# Nanobody design review: a bacterial AP endonuclease

The target is a bacterial AP endonuclease.

Target sequence: MVSYCMPRARIPLLVNVPYPSVRSNIERMMALEVGVEVFVSNNLIDEIDLDEAKRVGQELRGRAIPCTLHAPYMDLSPGGVDRKVVEISRDRLKRAIEIANLMEARGIVCHPGYDRWRFGGHEQLWLDNSVETWGQVLKEADKGLLVMVENIFEEEPATLLSLLGHFKDRLWYCFDSGHFNLFSKLPVEEWLVPLKDHLREFHLHDNHGRSDEHLPIGRGSFPFRELRQFLQRLPDIVCVAEIANEEMVIDAIKSARAYLT

Starting nanobody, numbered sequentially rather than by an antibody scheme: QVQLQESGGGLVQAGGSLRLSCAASGNISSNSLMGWYRQAPGKEREFVASIFYDGTAFYADSVKGRFTISRDNAKNTVYLQMNSLKPEDTAVYYCAVFQPRGRRRWDYDTYWGQGTQVTVSS

Folding the sequences together gives this model.
């Protein structure tokens, strides 16, 4: 068979921006030709004015700026065992989805709340609790909103694949290259092949395999060459250049754009 | 391929009106967004107004109530009616078309016109 690598339109490139900074950065985003992944922090989620969020979404839409959200995650445990912590986690996720709906975002990225320290050897317990949580949370998502889970501490794809399999065509996957580089026990291809049909977003950043440095692409040890071959075959994805501070924004965008072209 | 032709710029006194037009050639999607941007000397290009094929319109706060965007889909033409003009409105005005590559509005090809000068004297 001849190559299936078809000519492809430029993959949309986004940058992470905290919710309070989105409106004041719209003109800069346009100048840099990037979209935005809006971080909704634990500290702000109850204070966000819903009418303002809708207006921000309209401003982005009217300028053809791609928009995704990142849900709060600190102290949350969607697959946890403590009923009160799980109830709070569900409430926070539903609220974040409500904001994503109002902003007319493409999707929202959520942490799954798995780690081997708490749930190693008890994966079924985490899975059962997670299936209950995501079964409730997904009901709040508008049609077409991509609700995604992101790899954080996972050593292999099986954990998230099991969860995603319960929600075919309703729950999607975001690959984080930096988290992969810290925790994976598998090569990139072995990780991504089982998840390929669930992939809708990539968080791109680098590190040296020891800490979550959030370096620009190519400044650490993540195998971006292997990932590039995979990216070129995927339809309907976006990439977020994740950065640690504002001083690196331009450099991170340049590195990501060169990588993606 | 989309090509854009702007017209209607010029010199006008404060409080006056101008109407900009931008005709687009080529195949224009029913999901396209057409709009106007402006750039004053020494400043970044800024959003003015945009309009979807279905007539849904958006405005910058600085022009809301004074400017009206419209489009004629049969002619593939977007218009900007600018009333109550102020010296701060002086800029080069650019037409833009954002054409979706597929069915989704997040993946656009962007086309720009050459710009037309608007000068508002005090």
């Amino acid at each position: 068979m001849v190559s299936y690598c078809m000519p492809r339109a430029r993959i949309p490139l986004l940058v992470n921006v905290p919710y309070p900074s989105v409106r004041s950065n719209i003109e800069r985003m346009m100048a840099l030709e990037v979209g935005v992944e809006v971080f909704v922090s634990n500290n702000l989620i109850d204070e966000i004015d819903l009418d303002e969020a809708k207006r921000v979404g309209q401003e982005l839409r009217g300028r053809a700026i791609p928009c995704t959200l990142h849900a709060p995650y600190m102290d949350l445990s969607p697959g946890g065992v403590d009923r009160k912590v799980v109830e709070i986690s569900r409430d926070r996720l539903k609220r974040a989805i409500e904001i994503a709906n109002l902003m007319e975002a493409r999707g929202i990225v959520c942490h799954p709340g798995y780690d081997r320290w708490r749930f190693g050897g008890h994966e079924q317990l985490w899975l059962d609790n997670s299936v209950e949580t995501w079964g409730q949370v997904l009901k709040e998502a508008d049609k077409g909103l991509l609700v995604m889970v992101e790899n954080i501490f996972e050593e292999e794809p099986a954990t998230l694949l099991s969860l995603l399999g319960h929600f075919k065509d309703r729950l999607w996957y975001c690959f984080d290259s930096g988290h992969f580089n810290l925790f994976s026990k598998l090569p990139v291809e072995e990780w991504l092949v089982p998840l390929k049909d669930h992939l809708r977003e990539f968080h791109l950043h680098d590190n040296h395999g020891r800490s979550d440095e959030h370096l620009p692409i190519g400044r650490g040890s993540f195998p971006f060459r292997e990932l590039r071959q995979f990216l070129q075959r995927l339809p309907d994805i976006v990439c977020v250049a994740e950065i640690a501070n504002e001083e690196m924004v331009i450099d991170a965008i340049k590195s990501a754009r060169a990588y993606l072209t | 391929q989309v090509q854009l032709q702007e017209s209607g710029g010029g010199l006008v006194q404060a409080g006056g009106s101008l109407r900009l037009s931008c005709a687009a050639s080529g195949n224009i999607s029913s999901n396209s967004l057409m709009g106007w941007y402006r750039q004053a000397p020494g400043k970044e290009r800024e959003f003015v107004a945009s309009i979807f094929y279905d007539g849904t319109a958006f405005y910058a706060d600085s022009v809301k109530g004074r400017f009206t965007i419209s489009r004629d889909n049969a002619k593939n033409t977007v218009y900007l009616q600018m009333n109550s003009l102020k010296p701060e409105d002086t800029a080069v005005y650019y037409c833009a078309v954002f054409q979706p590559r597929g069915r989704r509005r997040w993946d656009y090809d962007t086309y720009w016109g050459q710009g037309t000068q608007v000068t508002v004297s005090s």

All structures and outcomes here are computed predictions, and none has been tested by experiment.

## Trial 1: D107→I

D107→I, in CDR3, leaves predicted affinity about level, so the starting design remains the template. The aspartate only grazes the target's R10 and P12, while the isoleucine lies against the target's D236 in a shifted pose. Binder W106 gains contact with target R61, but binder R104 comes near the like-charged target R200. These changes may offset one another.

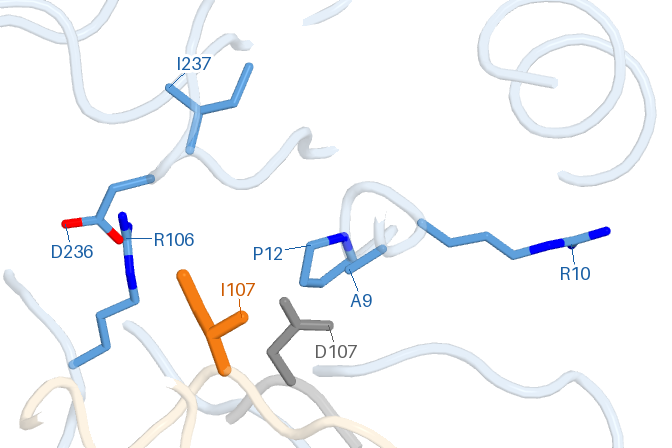
D107→I near target R10, P12 and D236, with the old side chain in gray, the new one in orange and target residues in blue. Only one of the repeated predictions is pictured each time, with dashes for its possible hydrogen bonds; the text follows the consensus of the predictions, so the two can differ.

## Trial 2: R105→P

A large predicted loss follows R105→P, also in CDR3, and the template stays. The arginine forms a salt bridge with the target's E104 and rests against its R61, despite their shared charge. The proline variant cannot be placed on the target with confidence, so its contacts are unknown. Proline removes the charge and restricts the backbone, and either could unsettle the loop.

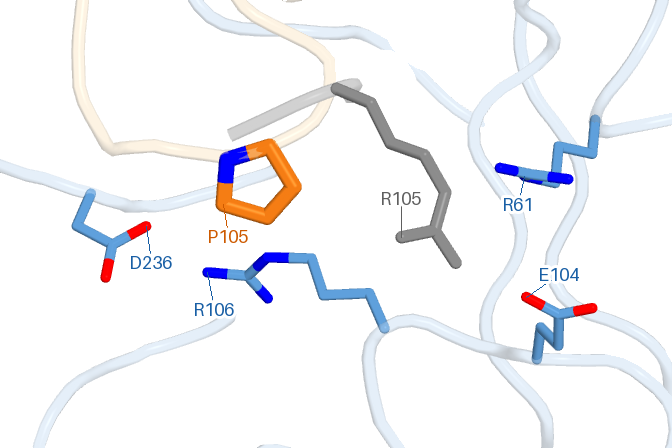
R105→P laid onto the earlier design's pose, with target R61, E104, R106 and D236.

## Trial 3: F52→E

With F52→E in CDR2, predicted affinity rises, and this variant becomes the template. The phenylalanine leans against R61, on a target helix, and the glutamate forms a salt bridge with the same residue. An aromatic ring can pair well with arginine, but here an opposite charge appears to be the better partner.

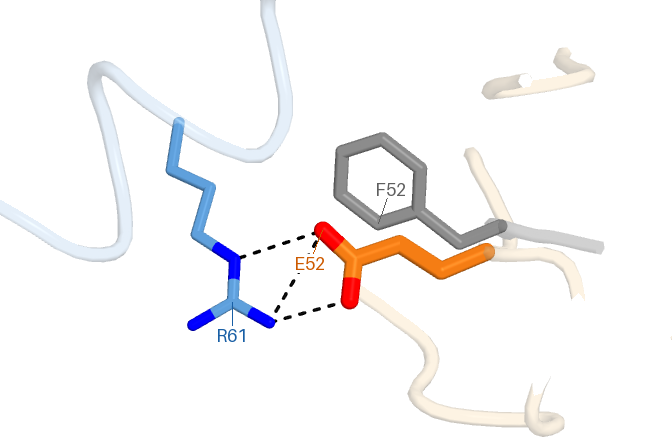
F52→E beside target R61.

## Trial 4: F98→W

The CDR3 swap F98→W gives a predicted loss and is dropped. Both rings sit against the target's A64, so the contacts do not explain the difference. Alanine offers little surface, and the larger indole may add bulk with nothing more to cover.

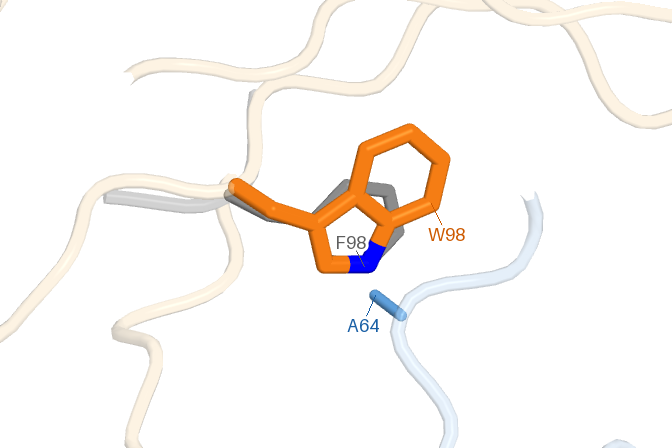
F98→W beside target A64.

## Trial 5: E52→W/R101→W

Predicted affinity falls sharply with E52→W/R101→W, and neither swap is kept. In CDR2, W52 gives up the salt bridge to target R61, instead lying against that residue and hydrogen bonding to its backbone. In CDR3, R101 sits near the like-charged target R8, whereas W101 meets target A9.

The pose moves, and binder Y108 gains a backbone hydrogen bond to target R10. Binder R105 leaves the vicinity of R61, while binder F47 and F58 lose contact with target G62 and R61, respectively. The lost salt bridge and looser hold on the helix are plausible causes, but the two swaps cannot be judged separately.

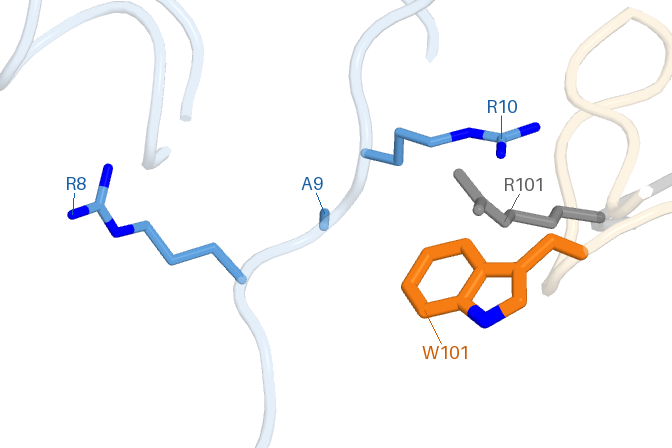
R101→W near target R8, A9 and R10, with the old binder laid onto the new pose.

## Trial 6: F58→M/Y59→V

The CDR2 pair F58→M/Y59→V brings a large predicted loss, leaving the template unchanged. Binder F58 spreads across the target's Q58, R61 and G62, but the methionine reaches only the target's E59. Binder F47 also loses target G62, though binder R105 gains contact with target R61. Neither tyrosine nor valine at binder position 59 holds a steady contact. Losing the ring at 58 is therefore the likelier cause, although valine could affect the nanobody's own structure.

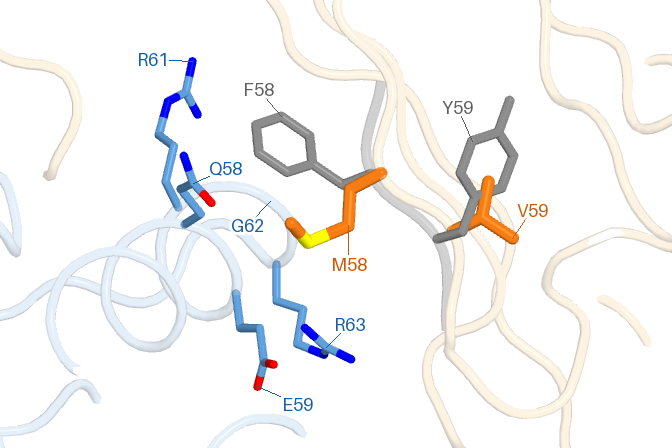
F58→M/Y59→V alongside target Q58, E59, R61, G62 and R63.

## Trial 7: F58→L

F58→L alone lowers predicted affinity steeply and is not carried forward. The leucine touches the target's E59 and G62 but lets go of Q58 and R61. The pose shifts, and binder F47 again loses G62. Hydrophobicity alone seems insufficient here. Glycine leaves the helix backbone exposed, and a flat ring probably covers that surface better than a branched or flexible chain.

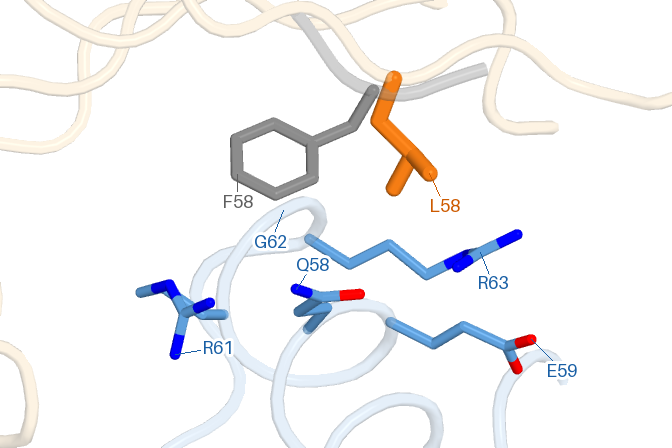
F58→L alongside target Q58, E59, R61, G62 and R63.

## Trial 8: D107→A

D107→A yields a predicted gain and joins E52 in the template. Aspartate and alanine both rest against the target's P12, so no new contact accounts for the gain. A methyl group may suit the nonpolar proline ring better than a carboxylate, which is costly to shield from water. Isoleucine also removes the charge but makes no headway in trial 1, hinting that small size matters, although that trial uses a different template.

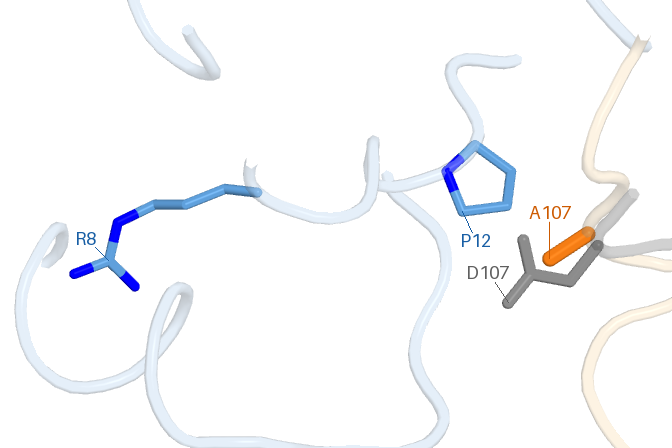
D107→A near target R8 and P12.

## Trial 9: R105→V

Predicted affinity falls with R105→V, so the arginine stays. Valine keeps neither the salt bridge to target E104 nor the contact with target R61, and the pose shifts with no lasting partner for the new side chain. The arginine's reach and pairing with E104 apparently outweigh any repulsion from R61.

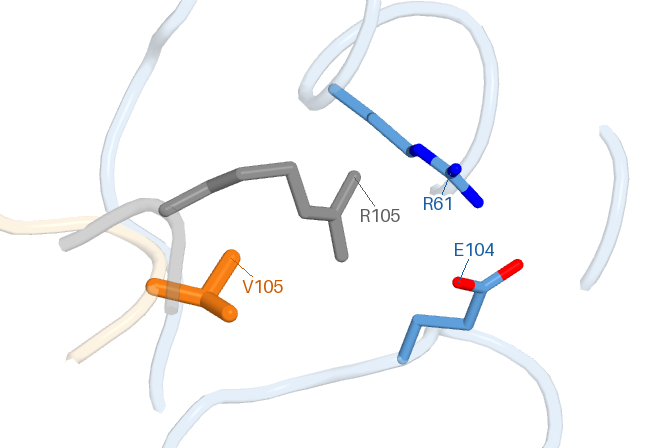
R105→V near target R61 and E104.

## Trial 10: R101→V/R105→V

The double swap R101→V/R105→V is a predicted loss, and the template stands. In this template R101 hydrogen bonds to the backbone of target R10, whereas V101 only brushes target A9. V105 again loses the target's E104 and R61. Since R105→V is unfavorable by itself, the cost of changing position 101 remains unclear.

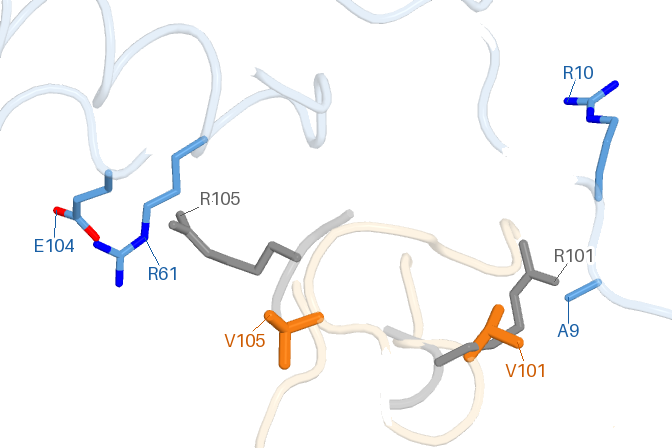
R101→V/R105→V with target A9, R10, R61 and E104.

## Trial 11: F58→Y

F58→Y makes little difference to predicted affinity, and the template keeps phenylalanine. Tyrosine covers the same target residues, Q58, R61 and G62, and adds a hydrogen bond to R61. That bond may only repay the cost of drawing the hydroxyl away from water. Set beside the leucine and methionine variants, this suggests that the ring is what matters.

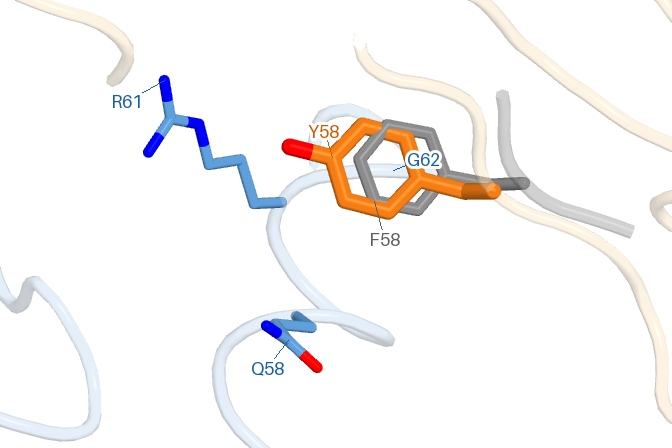
F58→Y against target Q58, R61 and G62.

## Trial 12: Y59→F/R105→T

Y59→F/R105→T lowers predicted affinity, and both swaps are discarded. Binder F59 makes a faint contact with target R63, where the tyrosine has no steady partner. T105, like valine, fails to hold the target's E104 or R61. The swaps are not tested separately, but the pattern at 105 suggests that a short polar side chain is no substitute for arginine either.

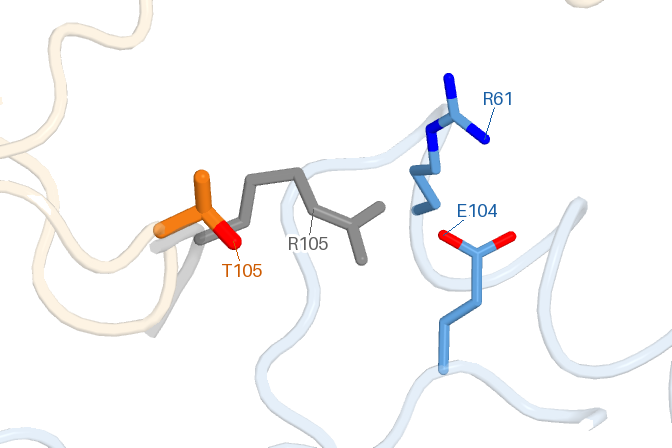
R105→T near target R61 and E104.

## Trial 13: R104→Y

Predicted affinity holds roughly steady with R104→Y in CDR3, and the template is unchanged. The arginine has no consistent target contact in this template, while the tyrosine settles against the target's P235 and D236. The added contact brings no clear benefit, for reasons the contacts do not reveal.

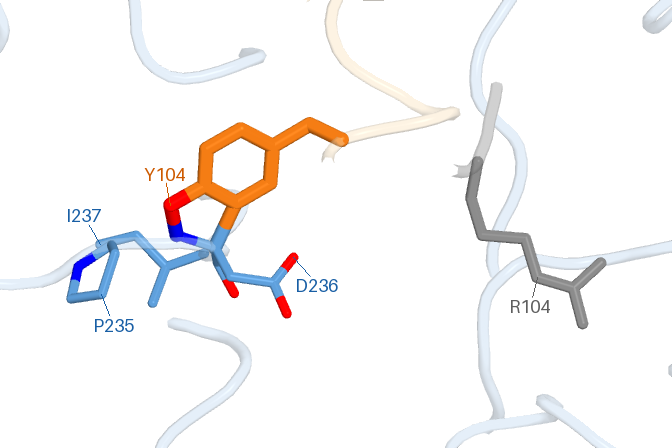
R104→Y near target P235, D236 and I237, with the old binder laid onto the new pose.

## Trial 14: F98→H/R103→A

Predicted affinity rises with the CDR3 pair F98→H/R103→A, and both swaps enter the template. Histidine keeps the contact with target A64 using a smaller, more polar ring. Neither arginine nor alanine at 103 engages the target steadily, but the pose shifts.

In the resulting complex, binder R104 forms a salt bridge with target D236, hydrogen bonds to the backbone of target G144 and lies against target L146. Binder R105 remains near target R61 but no longer bridges to target E104. A smaller ring at 98 or less positive charge in the loop might favor this arrangement, but neither swap can be credited alone.

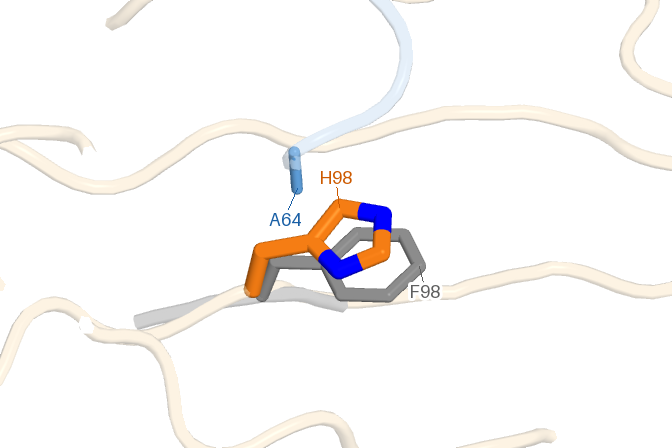
F98→H beside target A64.

## The resulting design

The best design overall comes from trial 14 and carries F52→E/F98→H/R103→A/D107→A. It shows a large predicted gain over the start, and its interface is modelled with confidence.

Final sequence: QVQLQESGGGLVQAGGSLRLSCAASGNISSNSLMGWYRQAPGKEREFVASIEYDGTAFYADSVKGRFTISRDNAKNTVYLQMNSLKPEDTAVYYCAVHQPRGARRWAYDTYWGQGTQVTVSS

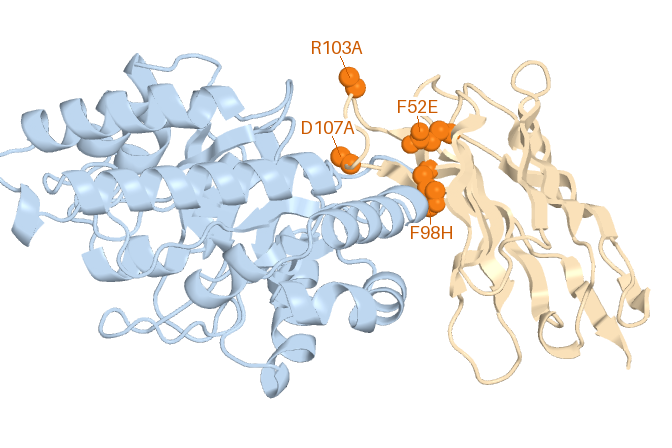
The whole final complex, with the target in pale blue, the binder in pale orange and side chains that differ from the start as orange spheres.

## What this target wants from a binder

The predictions favor a close fit to the target's Q58–A64 stretch. Binder position 52 does well with glutamate facing R61, and position 58 needs an aromatic ring, phenylalanine or tyrosine, over Q58, R61 and G62. Around these, binder S50 hydrogen bonds to the G62 backbone, L33 and Y108 meet A64, Y37 meets target M30, and F47 spans M30, G62 and R63. These supporting positions are never swapped, so their preferences are untested.

In CDR3, the predictions favor alanine at 107 against target P12, and histidine at 98 beside A64 when paired with alanine at 103. The final pose uses binder R101 at the target's R10 backbone, binder R104 at target D236 and binder W106 against target R106. Arginine is also preferred at binder position 105, since every variant replacing it is a predicted loss, although its salt bridge is absent from the final pose.

The predictions argue against aliphatic side chains at binder position 58, tryptophan at 98, tryptophans at 52 and 101 together, and proline or short side chains at 105. An extra contact, as with tyrosine at 58 or 104, is not by itself a reason to expect tighter binding.